Interviewer: What is the target?

Designer: It is RuvC from an Omnitrophica bacterium, a nuclease of the family that resolves Holliday junctions in DNA.

Interviewer: And the site? Here are the sequences, each numbered sequentially, without antibody numbering.

Target: MRILGVDPGLGITGYGVIEAGAGRFKLLEAGIVKSSSRHTLAQRLTSLYRGIRDVVREYRPTDLILEKLYSHYRHQMTAIAMAHARGVIALTAGEFPRLRLVSYSAKRIKKALTGNGNASKMQVQRTVQGILRLKKLPAPADVSDALALAIAHAYITRANRNREEG

Starting nanobody: QVKLQQSGGGLVQPGGSLRLSCAASESIRFINSMGWYRQAPGNQRELVATIYFRSEPEYADSVKGRFTISRDNAKNTVYLQMNNLEPGDTAVYYCNLNTGVSLSDEDDYWGQGTQVTVSS

The predicted pose of the binder on its target:
């Protein structure tokens, strides 16, 4: 199973592609899609679209994972920028008929990774580091967060499959 | 430990072209960015060009339209094509790699340096 996690942001979007199988994870690619604040909104969204589309074309994941949006963000401009970026990622998934777009709450992601739905961001990032056997935390934090989404999805789908079979 | 091996460079007349290469010992799919910096004698090292793995490249204003940065993922190599070279481009050129996944953003790796000399 090949899974793409995406942590959207207008200036920096983190992404990570993992292959999950036989109880193991293989990191295939991780990084950022960056755009300049000197560019127009349309130019920035185009760059984001092209970056993520190229990842999907190369790795052909079956699932693209996002975090669910919440209507109660304290920083409205940050939420708006994230919604623009998230919309472009959803559009990208829509272009690929065999790519399923999946969203999870932050609490569900945290619980899947750490066993604690209220885990801190640092606890989640260190868990990602440990699972993937990375020497240091992935940076910027957007990359760690994207990998967390992908790993969480792999755990959640394994647990669902086990209940159905057994 | 990432290691960067640079090649290319040399002496060229004004208006000439050179291509610099930088090969990484590990997959460049695990990096945030690679770039080229240059340092002329008596000056500080300055950014020339940066390539992000999934984003459009960025260039210093002084080289826009003349230099092109590109990558070959199969060879883990980044290239700097330098056209219409000017005497002011004379410097030691350093490849830089900023890692993301295996290492923190604080882990910058540098190539050994390649001399580029533009003179008549």
């Amino acid at each position: 199973m090949r899974i793409l996690g995406v942590d959207p942001g207008l200036g920096i979007t983190g992404y990570g592609v993992i292959e999950a199988g036989a109880g193991r994870f293989k990191l295939l690619e991780a990084g950022i899609v960056k755009s300049s604040s000197r560019h127009t909104l349309a130019q920035r969204l185009t760059s984001l679209y092209r970056g993520i589309r190229d990842v999907v074309r190369e790795y052909r994941p079956t699932d693209l994972i996002l975090e669910k949006l919440y209507s109660h963000y304290r920083h409205q401009m940050t939420a708006i920028a994230m919604a623009h970026a998230r919309g472009v990622i959803a559009l990208t998934a829509g272009e690929f008929p065999r790519l399923r777009l999946v969203s999870y709450s932050a609490k569900r992601i945290k619980k899947a990774l750490t066993g604690n739905g209220n885990a801190s961001k640092m606890q989640v990032q260190r868990t990602v580091q440990g699972i993937l056997r990375l020497k240091k935390l992935p940076a910027p934090a957007d990359v760690s967060d994207a990998l967390a989404l992908a790993i969480a999805h792999a755990y959640i789908t394994r647990a669902n499959r086990n209940r159905e079979e057994g | 430990q990432v290691k960067l091996q640079q090649s290319g460079g040399g002496l060229v007349q004004p208006g000439g072209s050179l291509r610099l290469s930088c090969a990484a010992s590990e997959s460049i799919r695990f990096i945030n960015s690679m770039g080229w910096y240059r340092q002329a004698p008596g000056n500080q090292r300055e950014l020339v060009a940066t390539i992000y793995f999934r984003s459009e490249p960025e260039y210093a204003d002084s080289v826009k339209g003349r230099f092109t940065i590109s990558r070959d993922n199969a060879k883990n190599t980044v290239y700097l094509q330098m056209n219409n070279l000017e005497p002011g481009d004379t410097a030691v050129y350093y490849c830089n790699l900023n890692t993301g996944v295996s290492l923190s953003d604080e882990d910058d790796y540098w190539g050994q340096g390649t001399q580029v000399t533009v003179s008549s």

Designer: The site spans the target's strand from Leu27 to Lys34, a neighboring helix carrying Glu58, and a lysine-rich stretch from Leu132 to Pro140. All structures and binding changes here are computed predictions, not observations.

Interviewer: The first mutant changes phenylalanine 30 to arginine in CDR1. What happens?

Designer: Phe30 rests against the target's Leu27 and Leu28. The mutation is expected to reduce affinity, so the starting design remains the incumbent, our best so far. No reliable pose emerges, probably because a charged group suits those leucines poorly.

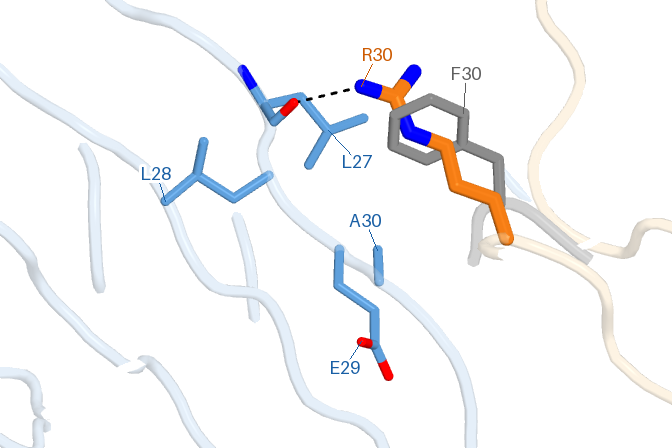
Phenylalanine 30 to arginine near target Leu27 and Leu28, with the old side chain gray, the new one orange and target residues blue. Each close-up shows one of several predicted models, with close polar atoms joined by dashes; only those that persist from model to model count as bonds in the text.

Interviewer: What about arginine 29 to glutamine with leucine 103 to glycine?

Designer: Arg29 forms a salt bridge with target Glu58 and a hydrogen bond with Tyr59, while Leu103, in CDR3, grazes target Lys135. This mutant is inferior by the score, and its placement is uncertain. Losing the charge pair or loosening CDR3 could be responsible.

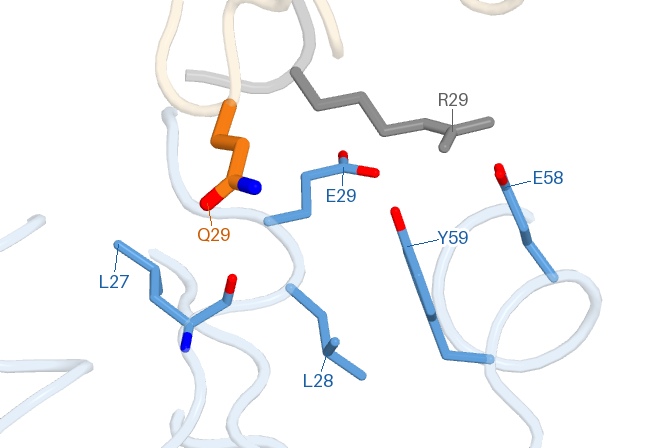
Arginine 29 to glutamine, overlaid on the earlier pose, near target Glu58 and Tyr59.

Interviewer: And aspartate 107 to tyrosine?

Designer: Asp107, in CDR3, lies against target Lys136 and pairs with its charge. The mutation is expected to enhance affinity, and this mutant becomes the incumbent. Tyr107 covers target Lys136 and Ala139 and hydrogen bonds to the Leu137 backbone, which may outweigh an exposed salt bridge. Framework Asp61 also picks up a salt bridge with target Arg38.

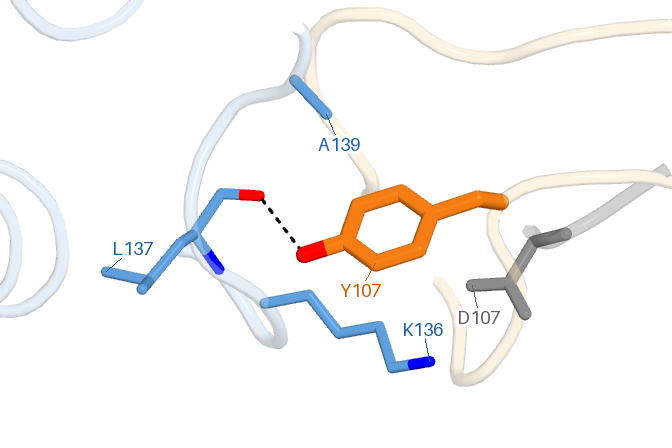
Aspartate 107 to tyrosine beside target Lys136, Leu137 and Ala139.

Interviewer: How does phenylalanine 53 to lysine fare with leucine 103 to arginine?

Designer: Phe53, in CDR2, leans on target Glu29, and Leu103 only brushes target Leu134 and Lys135. The pair is superior by the score and is carried forward. Lys53 keeps the Glu29 contact and adds a salt bridge, while Arg103 meets target Leu134 and hydrogen bonds to the Leu132 backbone. Either gain could offset the binder's Arg29 losing its bonds to target Glu29, Glu58 and Tyr59.

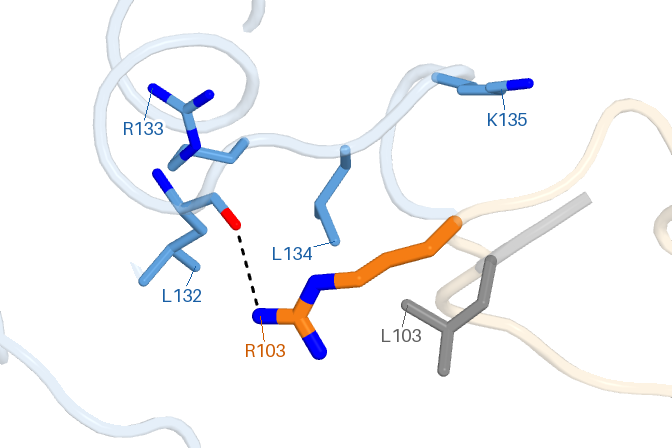
Leucine 103 to arginine beside target Leu132 through Lys135.

Interviewer: Take phenylalanine 30 to asparagine with tyrosine 107 to lysine.

Designer: Phe30 now touches target Leu27 and Glu29, and Tyr107 holds Lys136, Leu137 and Ala139. These mutations are expected to reduce affinity sharply. Asn30 hardly reaches target Leu28, Lys107 finds no lasting partner, and the binder shifts, losing CDR3 backbone bonds to target Lys135 and Ala139. Lost ring packing and repulsion from target Lys136 are both plausible causes.

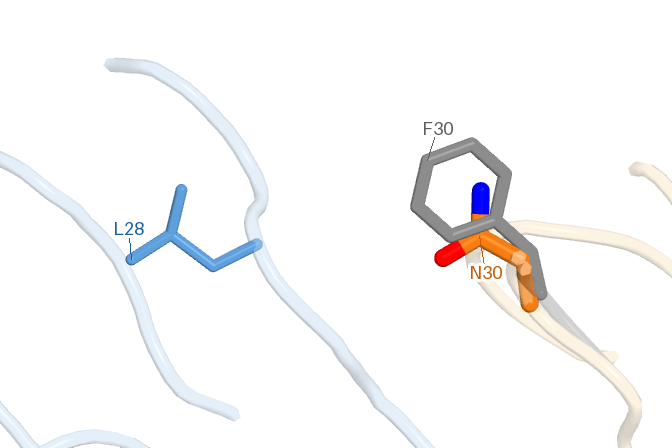
Phenylalanine 30 to asparagine near target Leu28, with the old binder overlaid on the new pose.

Interviewer: What of lysine 53 to aspartate, arginine 54 to proline, aspartate 105 to glutamate and tyrosine 107 to lysine?

Designer: Lys53 and Arg54 both pair with target Glu29, and Arg54 also reaches Glu58, Tyr15 and Val55. Asp105's backbone bonds to target Lys136, beside Tyr107. The mutant is far inferior by the score, with no dependable pose. Stripping positive charge from an acidic patch probably hurts, though no mutation is isolated.

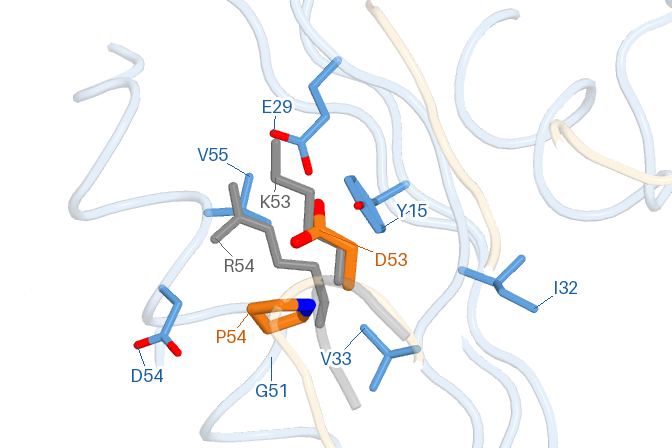
Arginine 54 to proline and lysine 53 to aspartate, overlaid on the earlier pose, near target Tyr15, Glu29 and Val55.

Interviewer: Suppose we combine phenylalanine 30 to aspartate, arginine 54 to threonine, serine 55 to aspartate and serine 102 to arginine.

Designer: Phe30 and Arg54 flank target Glu29, while Ser55 and Ser102 bond to the backbones of target Lys34 and Lys135, respectively. A large reduction in affinity is expected, and the binder cannot be placed with confidence. Added acids near Glu29 and an arginine near the target's lysines may both be unwelcome.

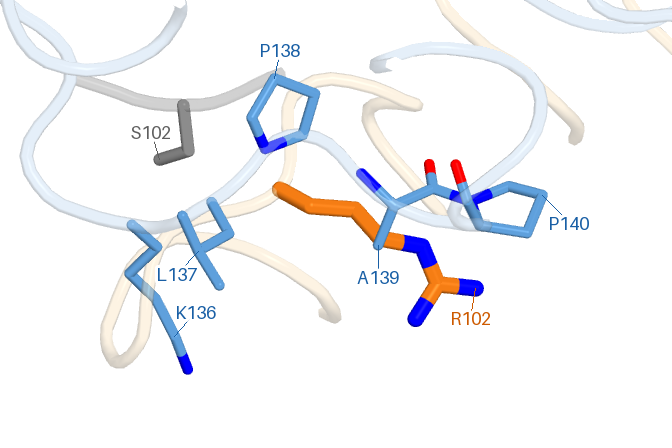
Serine 102 to arginine, overlaid on the earlier pose, near target Lys136 through Pro140.

Interviewer: And phenylalanine 30 to isoleucine with tyrosine 107 to methionine?

Designer: Those rings sit on target Leu27 and Glu29, and on Lys136 through Ala139, respectively. By the score, the mutant is inferior. Ile30 keeps only Leu27 and Met107 only Lys136, although the binder's Val101 gains target Pro138. Being hydrophobic seems insufficient in at least one of these places.

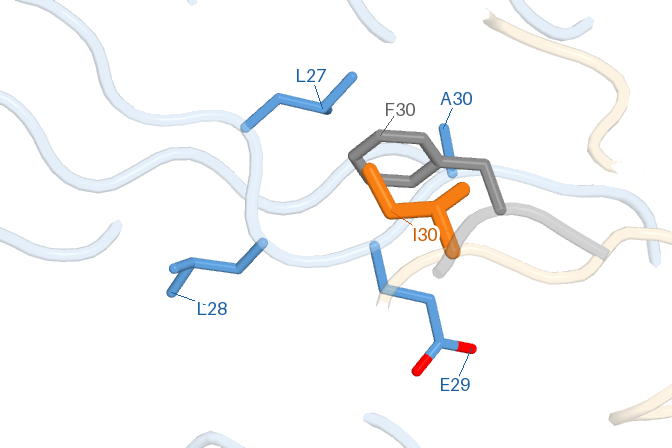
Phenylalanine 30 to isoleucine beside target Leu27 through Ala30.

Interviewer: Consider asparagine 32 to aspartate, serine 102 to aspartate, serine 104 to tryptophan and tyrosine 107 to histidine.

Designer: Asn32, Ser102 and Tyr107 bond to the target backbone at Ala139, Lys135 and Leu137, respectively, and Ser104 skims its Lys135 and Lys136. The set is expected to reduce affinity greatly. It yields no trustworthy pose, perhaps because so many grips on one loop change together.

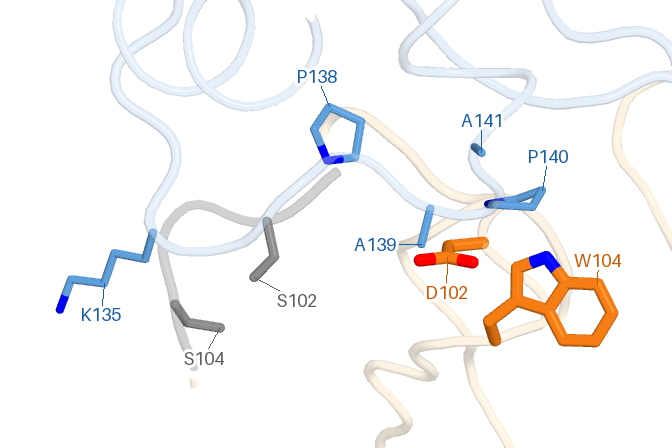
Serine 104 to tryptophan and serine 102 to aspartate, overlaid on the earlier pose, near target Lys135, Pro138 and Ala139.

Interviewer: What about glutamate 56 to aspartate with arginine 103 to tyrosine?

Designer: Glu56, in CDR2, just reaches target Ser47, and Arg103 engages target Leu132 and Leu134. This mutant is superior by the score and takes over as incumbent. The shorter Asp56 hydrogen bonds to Ser47, while Tyr103 keeps both contacts and adds target Arg133. Either improved fit might account for it.

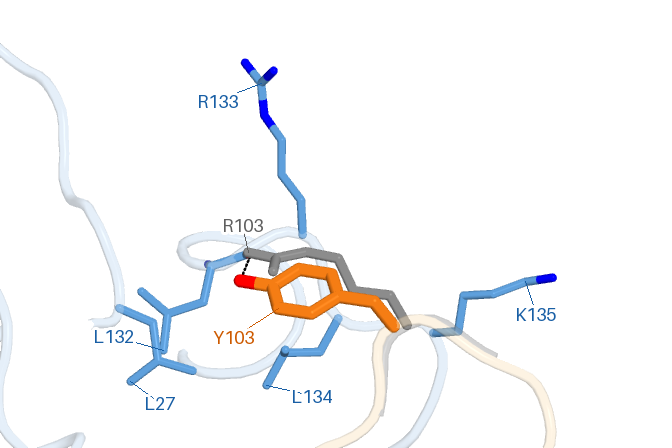
Arginine 103 to tyrosine beside target Leu132, Arg133 and Leu134.

Interviewer: And asparagine 98 to glycine alone?

Designer: Asn98, in CDR3, has no persistent contact with the target. The mutation is expected to reduce affinity. Gly98 has none either, so contacts don't explain the result.

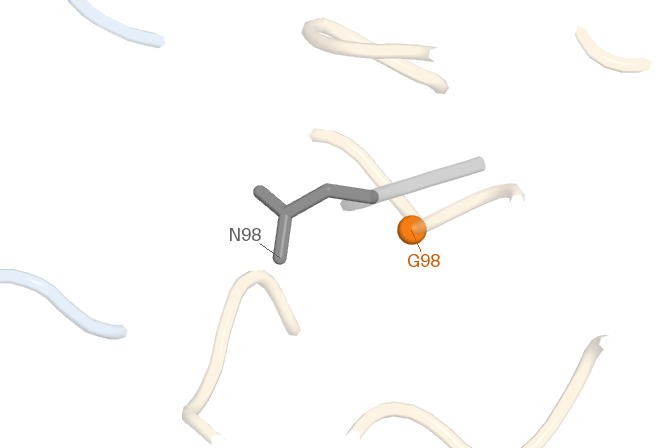
Asparagine 98 to glycine, with no target residue close enough to draw.

Interviewer: How about serine 104 to arginine?

Designer: Ser104 lightly touches target Lys135 and Lys136. The mutant is about level by the score, so the incumbent stays. Arg104 makes the same faint contacts, suggesting that it points mostly into solvent.

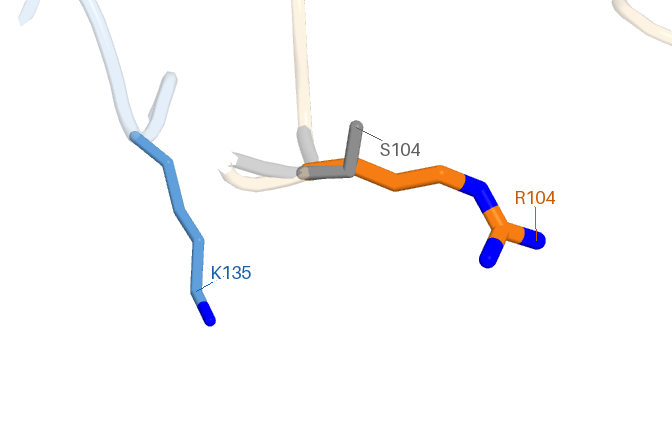
Serine 104 to arginine near target Lys135.

Interviewer: Take isoleucine 28 to valine, asparagine 98 to glycine, glycine 100 to leucine and tyrosine 103 to arginine.

Designer: Ile28 and Asn98 make no steady target contact, Gly100 shares a backbone hydrogen bond with target Ala139, and Tyr103 lies along target Leu132 to Leu134. The combination is expected to enhance affinity, and all four mutations enter the incumbent. Val28 and Gly98 remain clear of the target, and Arg103 retains only the Leu132 bond. Leu100 trades its backbone bond for packing on target Gly31 and Ile32, a plausible but unisolated source of the gain. Nearby, Asp105 settles against target Lys135, and Tyr107 releases Ala139 and moves its bond to the Lys136 backbone.

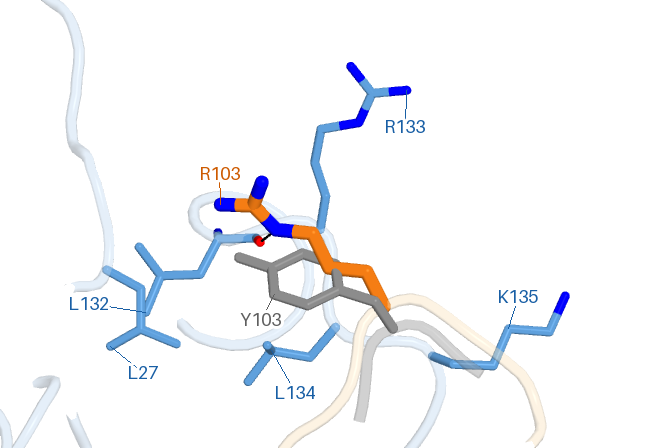
Tyrosine 103 to arginine beside target Leu132, Arg133 and Leu134.

Interviewer: What follows from serine 102 to glycine with tyrosine 107 to tryptophan?

Designer: Ser102 and Tyr107 bond to the backbones of target Lys135 and Lys136, respectively. The mutant is markedly inferior by the score. Gly102 loses its contact, and Trp107 still lies on Lys136 but lacks the hydrogen bond. A floppier CDR3 or the missing hydroxyl could weaken the hold.

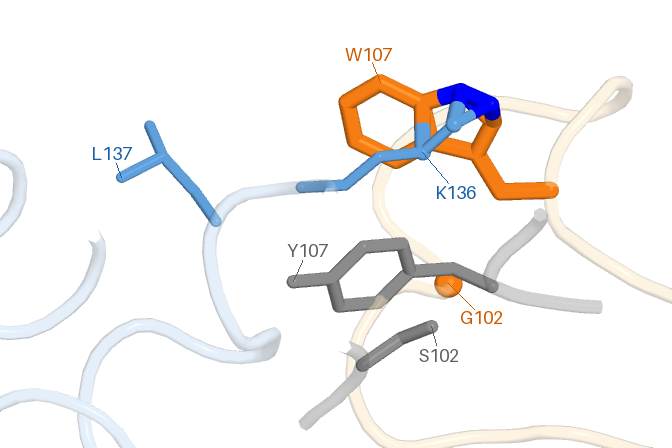
Tyrosine 107 to tryptophan and serine 102 to glycine near target Lys136 and Leu137, with the old binder overlaid on the new pose.

Interviewer: And asparagine 32 to methionine with tyrosine 107 to tryptophan?

Designer: Asn32, in CDR1, now only grazes target Ile32, while Tyr107 grips target Lys136. Affinity is expected to fall steeply. Met32 presses on target Gly31, which the binder's Leu100 loses, and Trp107 has no stable contact. Despite new contacts elsewhere, bonds to target Leu27 and Ser47 disappear, so the extra bulk may disturb the fit.

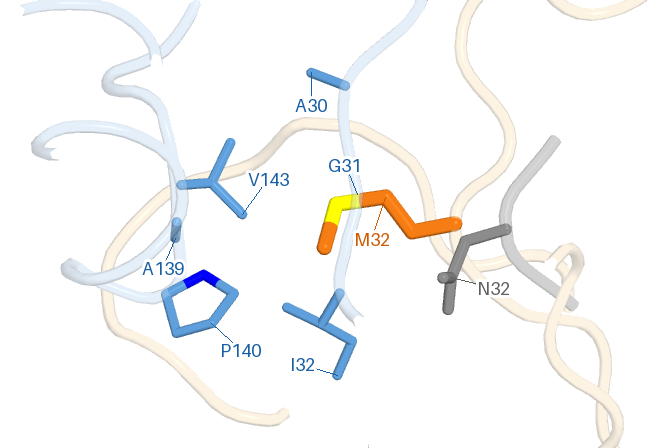
Asparagine 32 to methionine near target Gly31, Ile32 and Ala139.

Interviewer: What about aspartate 105 to lysine with tyrosine 107 to histidine?

Designer: Asp105 forms a salt bridge with target Lys135, next to Tyr107 on Lys136. This pair is far inferior by the score. Lys105 loses contact, His107 scarcely meets Lys136, and the pose moves, taking the binder's Phe30 toward target Leu134 and Pro138. Reversing the charge beside two lysines probably contributes.

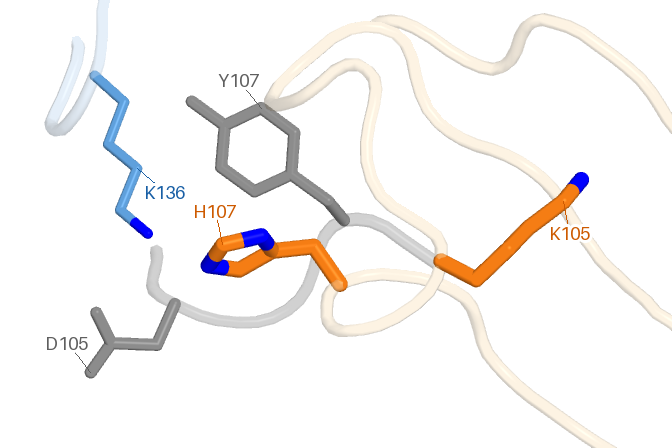
Tyrosine 107 to histidine and aspartate 105 to lysine near target Lys136, with the old binder overlaid on the new pose.

Interviewer: And serine 55 to methionine with leucine 100 to valine?

Designer: Ser55 bonds to the backbone of target Lys34, and Leu100 covers target Gly31 and Ile32. The mutations are expected to reduce affinity. Met55 exchanges its bond for packing on target Val33 and Lys34, while Val100 meets target Ala30 and Val143 and regains the Ala139 backbone bond. Those gains apparently fail to cover the losses, which include Asp56's bond to target Ser47.

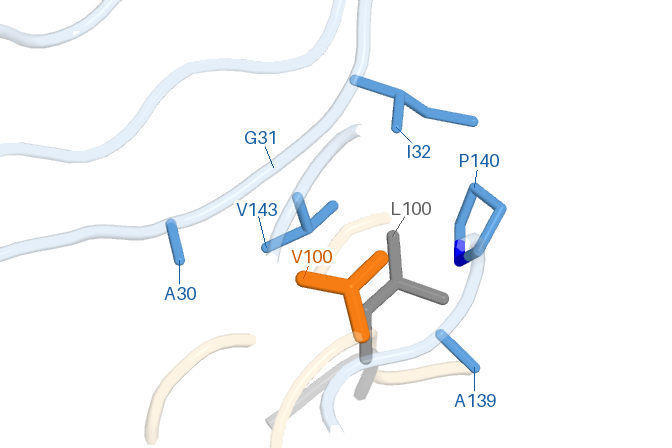
Leucine 100 to valine near target Ala30, Ala139 and Val143.

Interviewer: Which design is best overall?

Designer: The incumbent, which is far superior to the start by the score and has a confidently predicted interface. It carries Val28, Lys53, Asp56, Gly98, Leu100, Arg103 and Tyr107.

Its sequence is: QVKLQQSGGGLVQPGGSLRLSCAASESVRFINSMGWYRQAPGNQRELVATIYKRSDPEYADSVKGRFTISRDNAKNTVYLQMNNLEPGDTAVYYCNLGTLVSRSDEYDYWGQGTQVTVSS

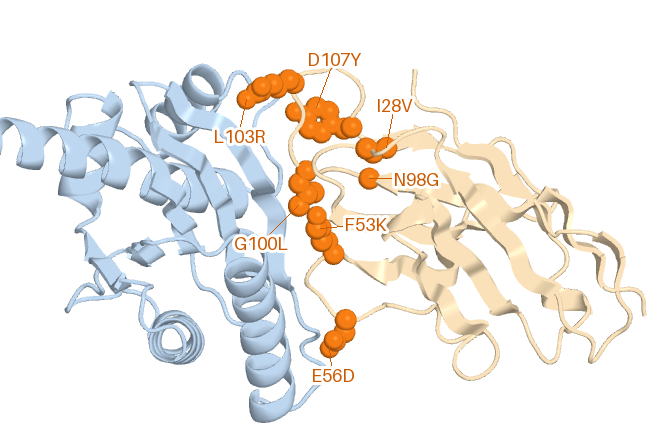
The final complex, with the target pale blue, the binder pale orange and side chains that differ from the start as orange spheres.

Interviewer: So what does this target want from a binder?

Designer: The predictions favor positive side chains at binder positions 53 and 54, facing target Glu29 and Glu58, and small polar ones at 55 and 56 for the Lys34 backbone and Ser47. They favor hydrophobic packing from Phe30, Leu100 and Val101 along the target's strand from Leu27 to Ile32. Against the lysine-rich loop, they favor Ser102, an acid at 105 and tyrosine at 107, with arginine or tyrosine at 103 reaching the Leu132 backbone.

They disfavor replacing Phe30 or Tyr107, removing positive charge from CDR2, and putting lysine at 105 or 107. Most of that evidence comes from combined mutations, so it says more about these patterns than about any single residue.